# Mutating a nanobody against an HTH merR-type domain

The target is an HTH merR-type domain-containing protein from the Terrabacteria group.

Target sequence: MDKNQPLYVISIAAELVGMHPQTLRLYERIGLIKPRRSERKTRLYSDEDIERLRKIQHLTQDLGVNLAGAEVILGMIGKLDTMRQEMEQEMEQMREEMEEEVRRIKQRFEGESVEEI

Starting nanobody, numbered sequentially along the chain: QVQLQESGGGLVQPGGSLRLSCAASGRTDGILFSSWFRQAPGKEREFVAVADGPTGKTFYADSVQGRFTVSRDDAKNTVYLQMNSLKPEDTAVYYCAINRPLSPFRNKTYWGQGTQVTVSS

In silico complex, binder last:
């Protein structure tokens, strides 16, 4: 659990995203965000919560998407990011394996002297 | 791939001033938040101040409002916390944090190591 993550109370979170605090409470109630609670039950918003709220603001205010559509779009974006990360990890592993193979081939040729022609 | 280095902490008498610096190196473009947190011994880390990257707007905890100012120097990739009218209750380790994109879909928070501020007679 990341207890040292930057956490913001509702008043600061609302200012950072340009929303009224009551809107943030609505979004929690309908499941669009799930802020953490302090030991004193105060809502705490992470950087990830702030970014998610900014995305909801963009989808609803700038693009005219309703809240149900915003939730679906954010879910799809999350799945795409997971797939991209998995592909990047696989590509990096393949690149490292190819570099190791090239290095071994170069060592063999340099050790054998490739001037047989 | 962002590294943060805080400086400017120290010992100061009540009513005094200090300016904390947080120098960022590495991938410093696209910063979304620049913030300061503090942690006193035996207490939870608490919010002090934040600067929004895109708008430059600043927000403060009630306990420091009017006494502390957060600012940025984009040319130096440095965030400052000017602390005036310091009180013994401001004694803590102060941490700088920045949030920036890791990918088109995710952000990451980077933390500095912290700098000690001690306010005592």
């Amino acid at each position: 659990m990341d207890k040292n993550q930057p956490l913001y109370v509702i008043s600061i979170a609302a200012e950072l995203v340009g929303m009224h605090p009551q809107t943030l409470r609505l979004y929690e109630r309908i499941g669009l965000i799930k802020p953490r609670r302090s030991e004193r039950k105060t809502r705490l918003y992470s950087d990830e919560d702030i970014e998610r709220l900014r995305k909801i603001q963009h989808l609803t205010q700038d693009l005219g998407v309703n809240l149900a559509g915003a939730e679906v779009i954010l879910g799809m974006i999350g799945k795409l990011d997971t797939m991209r990360q998995e592909m990047e990890q696989e590509m990096e592993q393949m690149r490292e394996e190819m570099e190791e193979e090239v290095r071994r081939i170069k060592q063999r040729f340099e050790g054998e002297s490739v001037e047989e022609i | 791939q962002v590294q943060l280095q805080e400086s400017g902490g120290g010992l100061v008498q009540p009513g005094g001033s200090l300016r904390l610096s947080c120098a960022a190196s590495g991938r410093t473009d696209g910063i979304l938040f620049s913030s300061w947190f503090r942690q006193a011994p035996g207490k939870e880390r608490e919010f002090v101040a934040v600067a929004d990257g895109p708008t430059g707007k600043t927000f403060y905890a009630d306990s420091v409002q009017g006494r502390f100012t957060v600012s940025r120097d984009d040319a130096k990739n440095t965030v400052y916390l000017q602390m005036n009218s310091l009180k013994p209750e401001d004694t803590a380790v102060y941490y700088c944090a920045i949030n920036r994109p890791l990918s088109p879909f995710r952000n990451k928070t980077y933390w500095g190591q912290g700098t000690q501020v001690t306010v005592s007679s």

All structures and binding outcomes here are computed predictions, not measurements.

## F59->Y

What happens when F59, in the nanobody's CDR2, becomes tyrosine?

Predicted binding is about the same, so the starting design remains the current lead. Either ring rests against the target's E15 and L16, and the added hydroxyl finds no hydrogen-bond partner on the target. The shared aromatic ring seems to do the work.

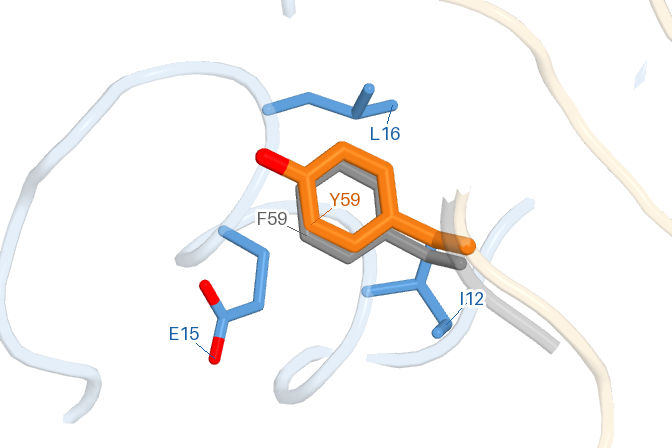
F59->Y beside target I12, E15 and L16, with the old side chain in gray, the new one in orange and target residues in blue. Here and below, any dashes link polar atoms that lie close in one sampled model; some don't hold up in repeat predictions, and the text doesn't count them.

## V50->D

How does the design fare with aspartate in place of V50 in CDR2?

This candidate is predicted to bind far worse and is dropped. Valine nestles against the target's Y8 and L16, whereas the aspartate version cannot be placed reliably on the target. A likely reason is the cost of taking a charged group out of water and pressing it against a largely nonpolar patch.

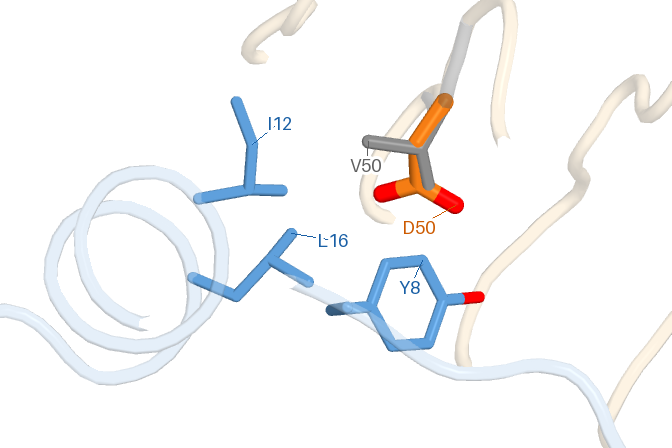
V50->D, with the variant laid onto the earlier design's pose, near target Y8, I12 and L16.

## N99->S

What follows from shortening N99, in CDR3, to serine?

Predicted affinity increases, and this candidate becomes the current lead. Serine keeps the hydrogen bond to target D47 while giving up asparagine's packing against it.

The surroundings shift too. Binder L32 now meets target E51, and binder P104 takes over from F105 the backbone hydrogen bond to target K55. F105 gains packing against K55 and loses it against target D81, while binder N107 stops packing against E51. The smaller polar residue may let CDR3 settle more comfortably.

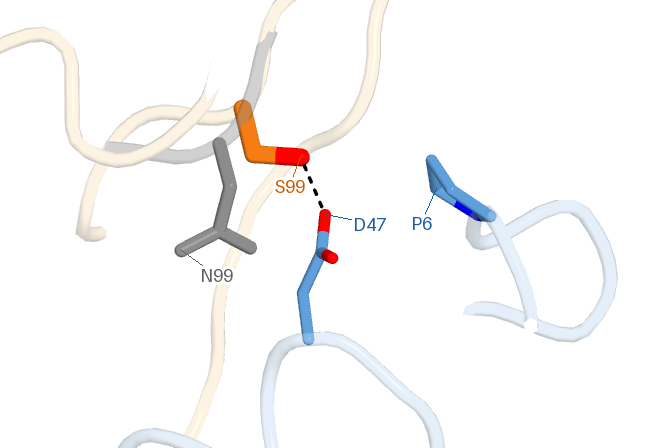
N99->S with target P6 and D47.

## D52->Y

With S99 carried forward, what does tyrosine do in place of D52 in CDR2?

The modelled interaction gets much weaker, so D52 stays. Aspartate forms a salt bridge with target R54, and with tyrosine no dependable binding arrangement emerges. Losing the charge pair probably hurts, although the ring's bulk could also contribute.

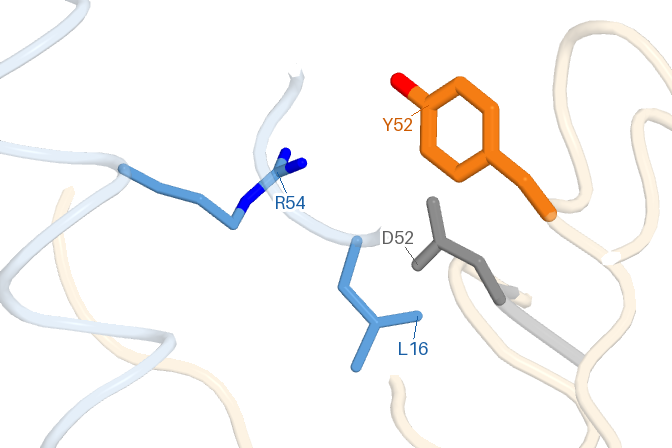
D52->Y with target L16 and R54.

## P54->M

Does exchanging the binder's P54, in CDR2, for methionine change anything?

Predicted affinity is essentially unchanged, and the mutation is not kept. Both proline and methionine only graze the target's R54. Binder D52 picks up packing against target L16, without evident benefit. Position 54 appears to lie too near the rim for this swap to matter.

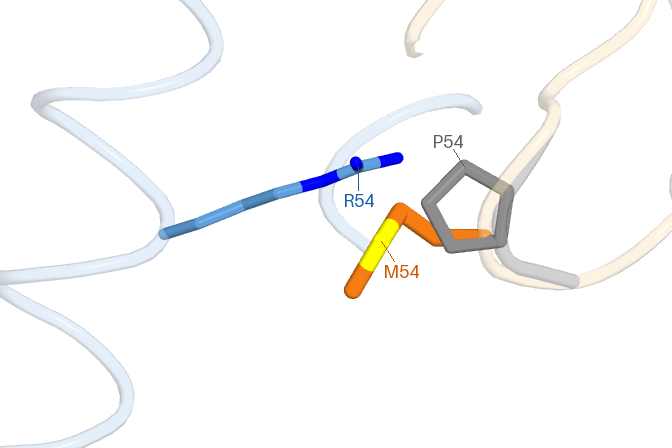
P54->M next to target R54.

## S35->Y

What is the effect of enlarging S35, in CDR1, to tyrosine?

The candidate underperforms in silico and is set aside. In the current lead, serine only brushes the target's P6 and Y8. Tyrosine packs against both and hydrogen-bonds to target Y8 and D47, while binder N107 also gains packing and a hydrogen bond with D47. These added contacts do not explain the loss, a reminder that a busier interface need not be a better one.

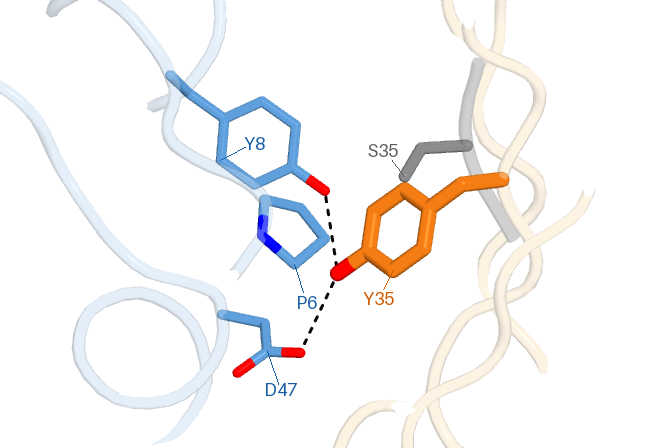
S35->Y among target P6, Y8 and D47.

## F33->Y

How does the nanobody respond when F33, in CDR1, becomes tyrosine?

It performs about equally in silico, so the current lead stands. Phenylalanine lies against the target's L16, D47, I50 and R54. Tyrosine packs with L16, D47, I50 and E51 and hydrogen-bonds to E51 and R54. Those new bonds may only repay the cost of removing water from the hydroxyl.

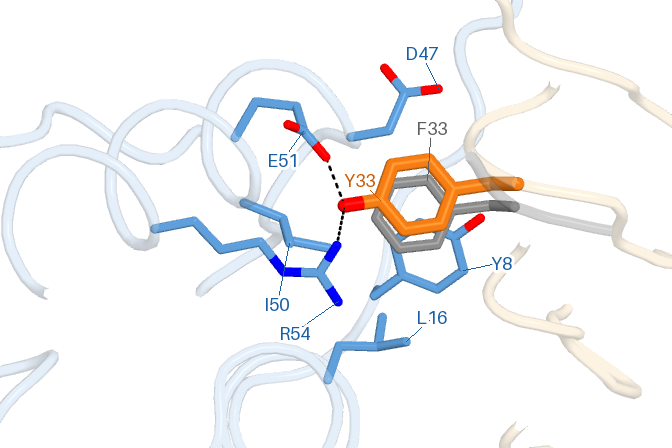
F33->Y with target Y8, L16, D47, I50, E51 and R54.

## N107->Q

What comes of lengthening N107, in CDR3, to glutamine?

Predicted binding is far weaker, and N107 is retained. In the current lead, asparagine sits against target E48 and hydrogen-bonds to it through its own backbone. Glutamine instead leans on target D47 and E51.

Binder T109 gains a hydrogen bond to D47, but binder L32 loses its contact with E51, and F105 comes away from target L74 and G78. The longer side chain seems to disturb how the loop sits, even though the amide group is the same.

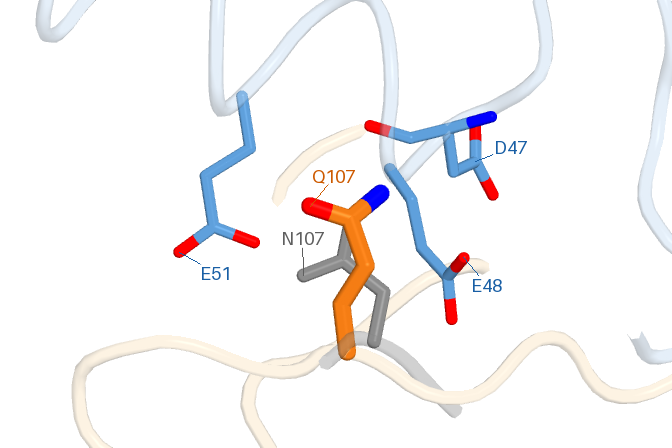
N107->Q with target D47, E48 and E51.

## N107->K

What if the same CDR3 position carries lysine?

Predicted affinity decreases sharply, and the candidate is discarded. Where asparagine holds target E48, lysine leaves the complex without a trustworthy model. A positive charge looks attractive near the target's acidic D47, E48 and E51, but the lysine and glutamine results together suggest that a short side chain matters more here.

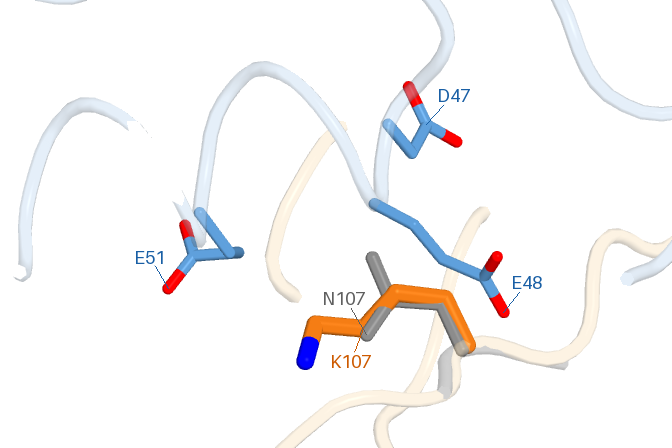
N107->K with target D47, E48 and E51.

## T109->E

How does glutamate compare with T109 in CDR3?

It is predicted to bind worse, so threonine stays. In the current lead, T109 hydrogen-bonds to target D2 through both backbone and side chain, and touches target P6. Glutamate packs against target Q5 and P6 but loses those bonds and brings its negative charge close to D2, D47 and E48. Repulsion and the lost bonds plausibly outweigh a hydrogen bond gained between binder S35 and target Y8.

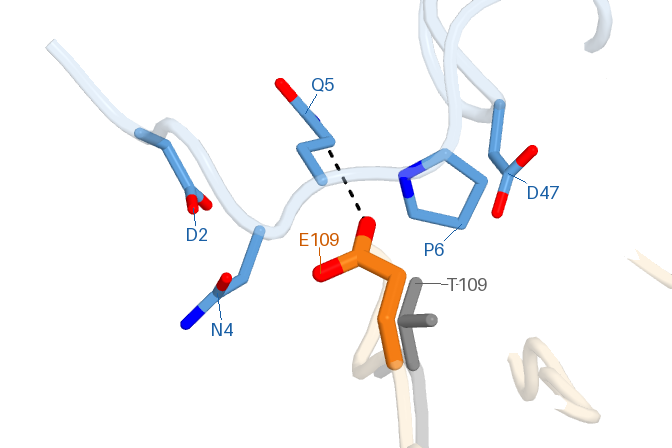
T109->E with target D2, N4, Q5, P6 and D47.

## T109->L

What does leucine do in place of T109?

The modelled interaction becomes far weaker, leaving the current lead unchanged. No convincing bound arrangement is found, so leucine's contacts are unknown. Its side chain cannot reproduce threonine's hydrogen bond to target D2. Since an uncharged replacement also loses, the site probably favors threonine's small size and hydroxyl.

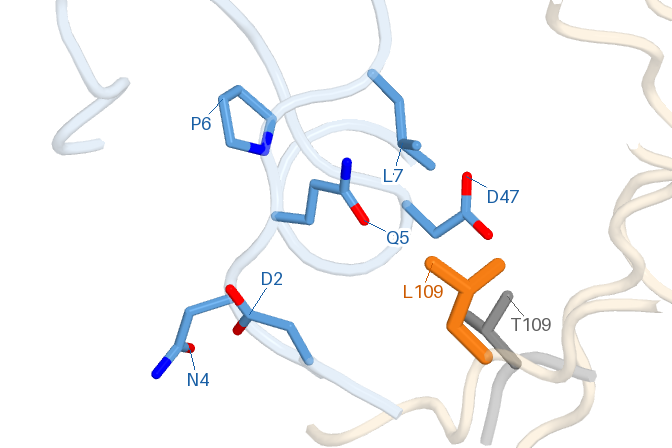
T109->L with target D2, N4, Q5, P6, L7 and D47.

## F33->P

What results from putting proline at F33 in CDR1?

The candidate underperforms by a wide margin in silico and is not pursued. Phenylalanine reaches the target's L16, D47, I50 and R54, while proline keeps no consistent contact with the target. Proline is probably too short to span this surface, and its constrained backbone may also distort CDR1.

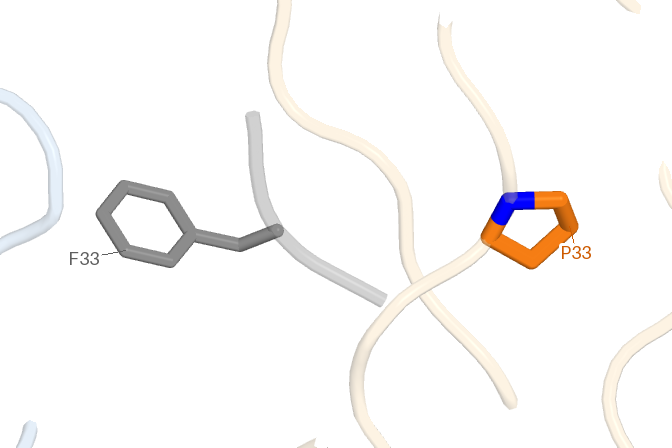
F33->P, with the old binder laid onto the new pose and no target residue close enough to be drawn.

## S99->I

How does isoleucine fare in place of S99 in CDR3?

Predicted binding is much weaker, so S99 remains. Serine hydrogen-bonds to target D47, whereas the isoleucine candidate has no reliably modelled position on the target. A branched, nonpolar side chain cannot supply that bond and may crowd the aspartate. Serine, asparagine and isoleucine together suggest that this spot suits something small and polar.

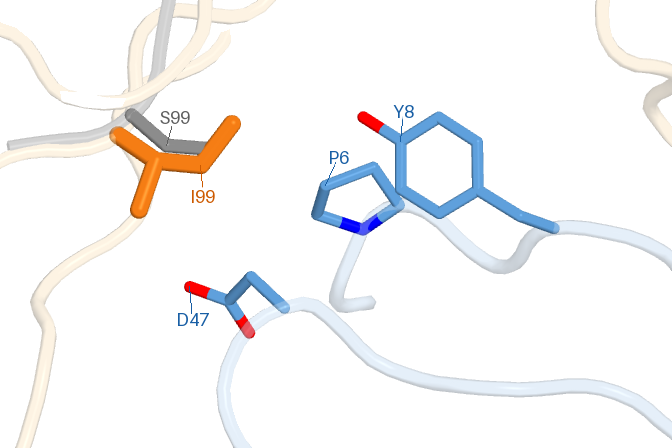
S99->I with target P6, Y8 and D47.

## V50->Y

What happens if V50, in CDR2, is replaced with tyrosine?

Predicted affinity falls steeply, and valine is kept. Its packing against target Y8 and L16 gives way to a complex too uncertain to interpret. The large ring may simply not fit. Taken with the aspartate result, this points to a need for a side chain that is both compact and nonpolar.

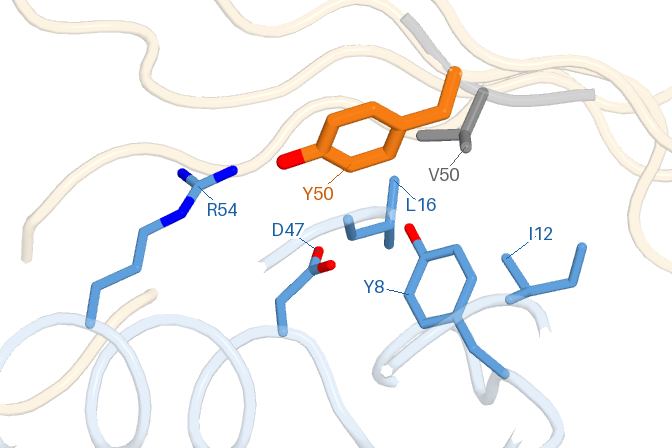
V50->Y with target Y8, I12, L16, D47 and R54.

## F33->R

What is the outcome when F33, in CDR1, becomes arginine?

This candidate is predicted to bind better and becomes the current lead, carrying both R33 and S99. Arginine preserves phenylalanine's packing against target L16 and I50. It adds salt bridges with target D47 and E51 and a hydrogen bond to the D47 backbone. Elsewhere, binder D52 gains contact with L16, and binder N107 gains a hydrogen bond to D47.

Arginine's hydrocarbon stem appears to serve the nonpolar part of the site while its charged tip serves the acidic part. That seems to outweigh the nearby positive charge of target R54.

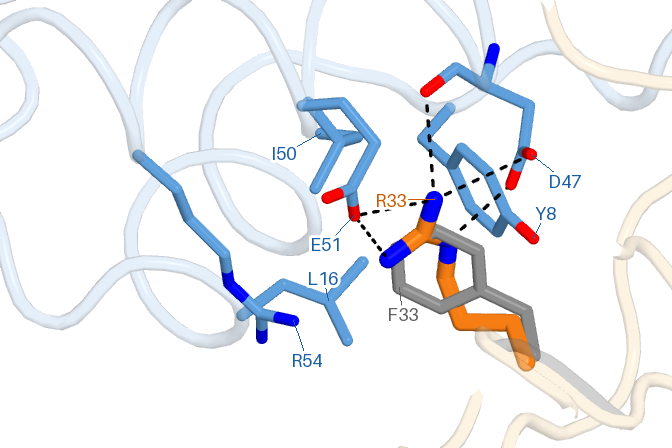
F33->R with target Y8, L16, D47, I50, E51 and R54.

## R33->M

How does methionine compare with the newly installed R33?

The modelled interaction gets far weaker, so arginine stays. Methionine packs against target L16, D47 and I50 but makes neither the salt bridges nor the backbone hydrogen bond. Binder N107 loses its hydrogen bond to D47, while binder S99 gains packing there. A long, flexible side chain is apparently no substitute for the charged tip.

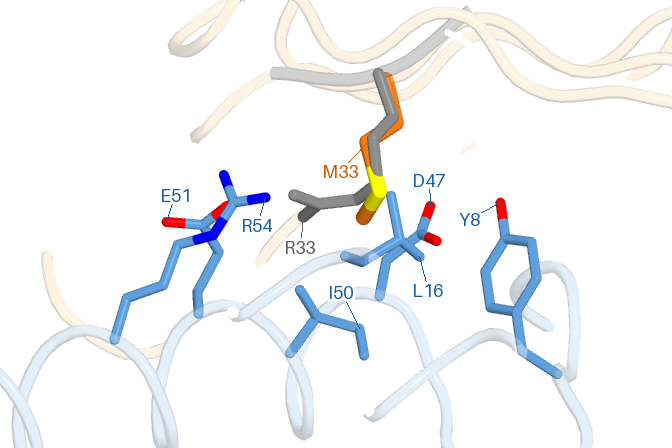
R33->M with target Y8, L16, D47, I50, E51 and R54.

## R33->N

What does asparagine do in place of R33?

It is predicted to bind far worse and is not adopted. Asparagine hydrogen-bonds to target D47 but gives up the salt bridges and the packing against target L16 and I50. Again, binder S99 gains packing against D47 and binder N107 loses its bond to it. Polarity without reach or charge seems insufficient.

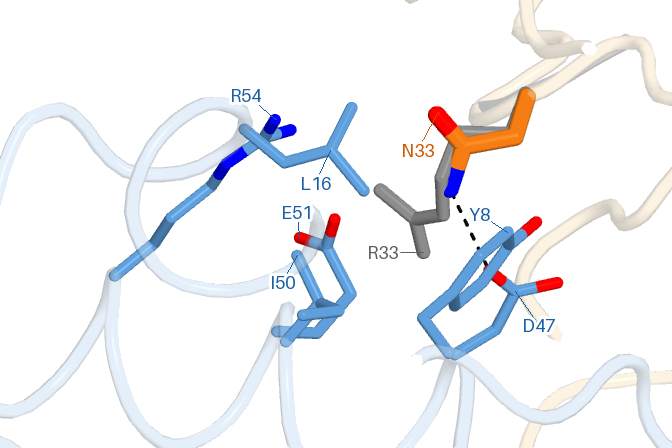
R33->N with target Y8, L16, D47, I50, E51 and R54.

## K108->R

Does swapping K108, in CDR3, for arginine make a difference?

Predicted binding stays about level, and the current lead is retained. Lysine makes only glancing contact with target D2, and arginine has no lasting contact with the target. This side chain probably contributes little directly, though the swap preserves the positive charge and so does not test its role.

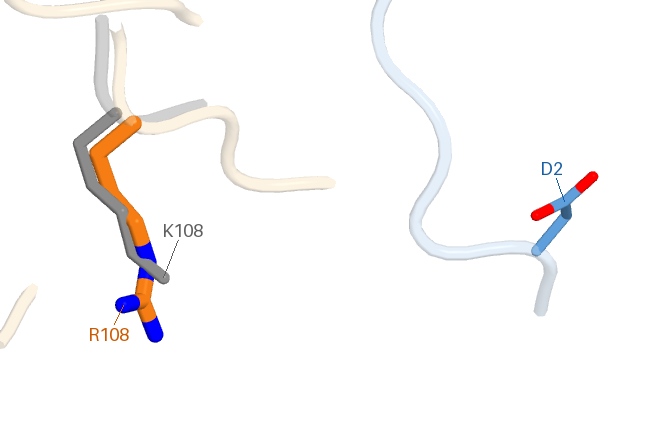
K108->R near target D2.

## The final design: F33->R and N99->S

The best design overall carries N99->S and F33->R. Its predicted binding is far stronger than that of the starting nanobody, although confidence in the modelled interface is only moderate.

Final sequence: QVQLQESGGGLVQPGGSLRLSCAASGRTDGILRSSWFRQAPGKEREFVAVADGPTGKTFYADSVQGRFTVSRDDAKNTVYLQMNSLKPEDTAVYYCAISRPLSPFRNKTYWGQGTQVTVSS

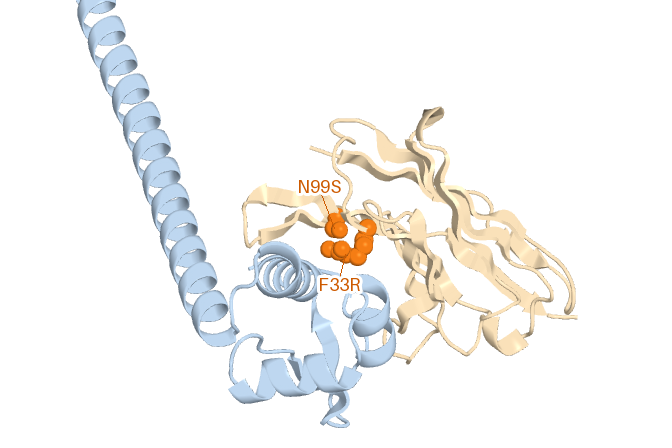
The whole final complex, with the target in pale blue, the binder in pale orange and the side chains from F33->R and N99->S as orange spheres.

## What this target wants from a binder

The predictions favor a binder that closely fits the acidic helical surface around target D47, E48 and E51. Of the residues tried at binder position 33, arginine does best, pairing with D47 and E51 while covering L16 and I50. Position 99 favors a small hydrogen-bonding serine, and position 107 a short asparagine.

Around that center, the models favor compact, nonpolar V50 against target Y8 and L16, acidic D52 opposite target R54, and T109 with its hydroxyl toward target D2. Either phenylalanine or tyrosine serves at binder position 59, and the swaps at 54 and 108 make little difference.

Other modelled contacts go untested by mutation. The binder's framework aromatics F37, F47 and W111 cover target P6, Y8 and I12. In CDR3, F105 lies against target K55, L74, I77 and G78, and R106 pairs with target D81.

The predictions argue against extra bulk at binder positions 35, 50, 99 and 107, negative charge at 50 or 109, and nonpolar replacements at 99 or 109. They also disfavor tyrosine at 52, and proline, methionine or asparagine at 33. Added contacts or a complementary charge appear to help only where the side chain also fits.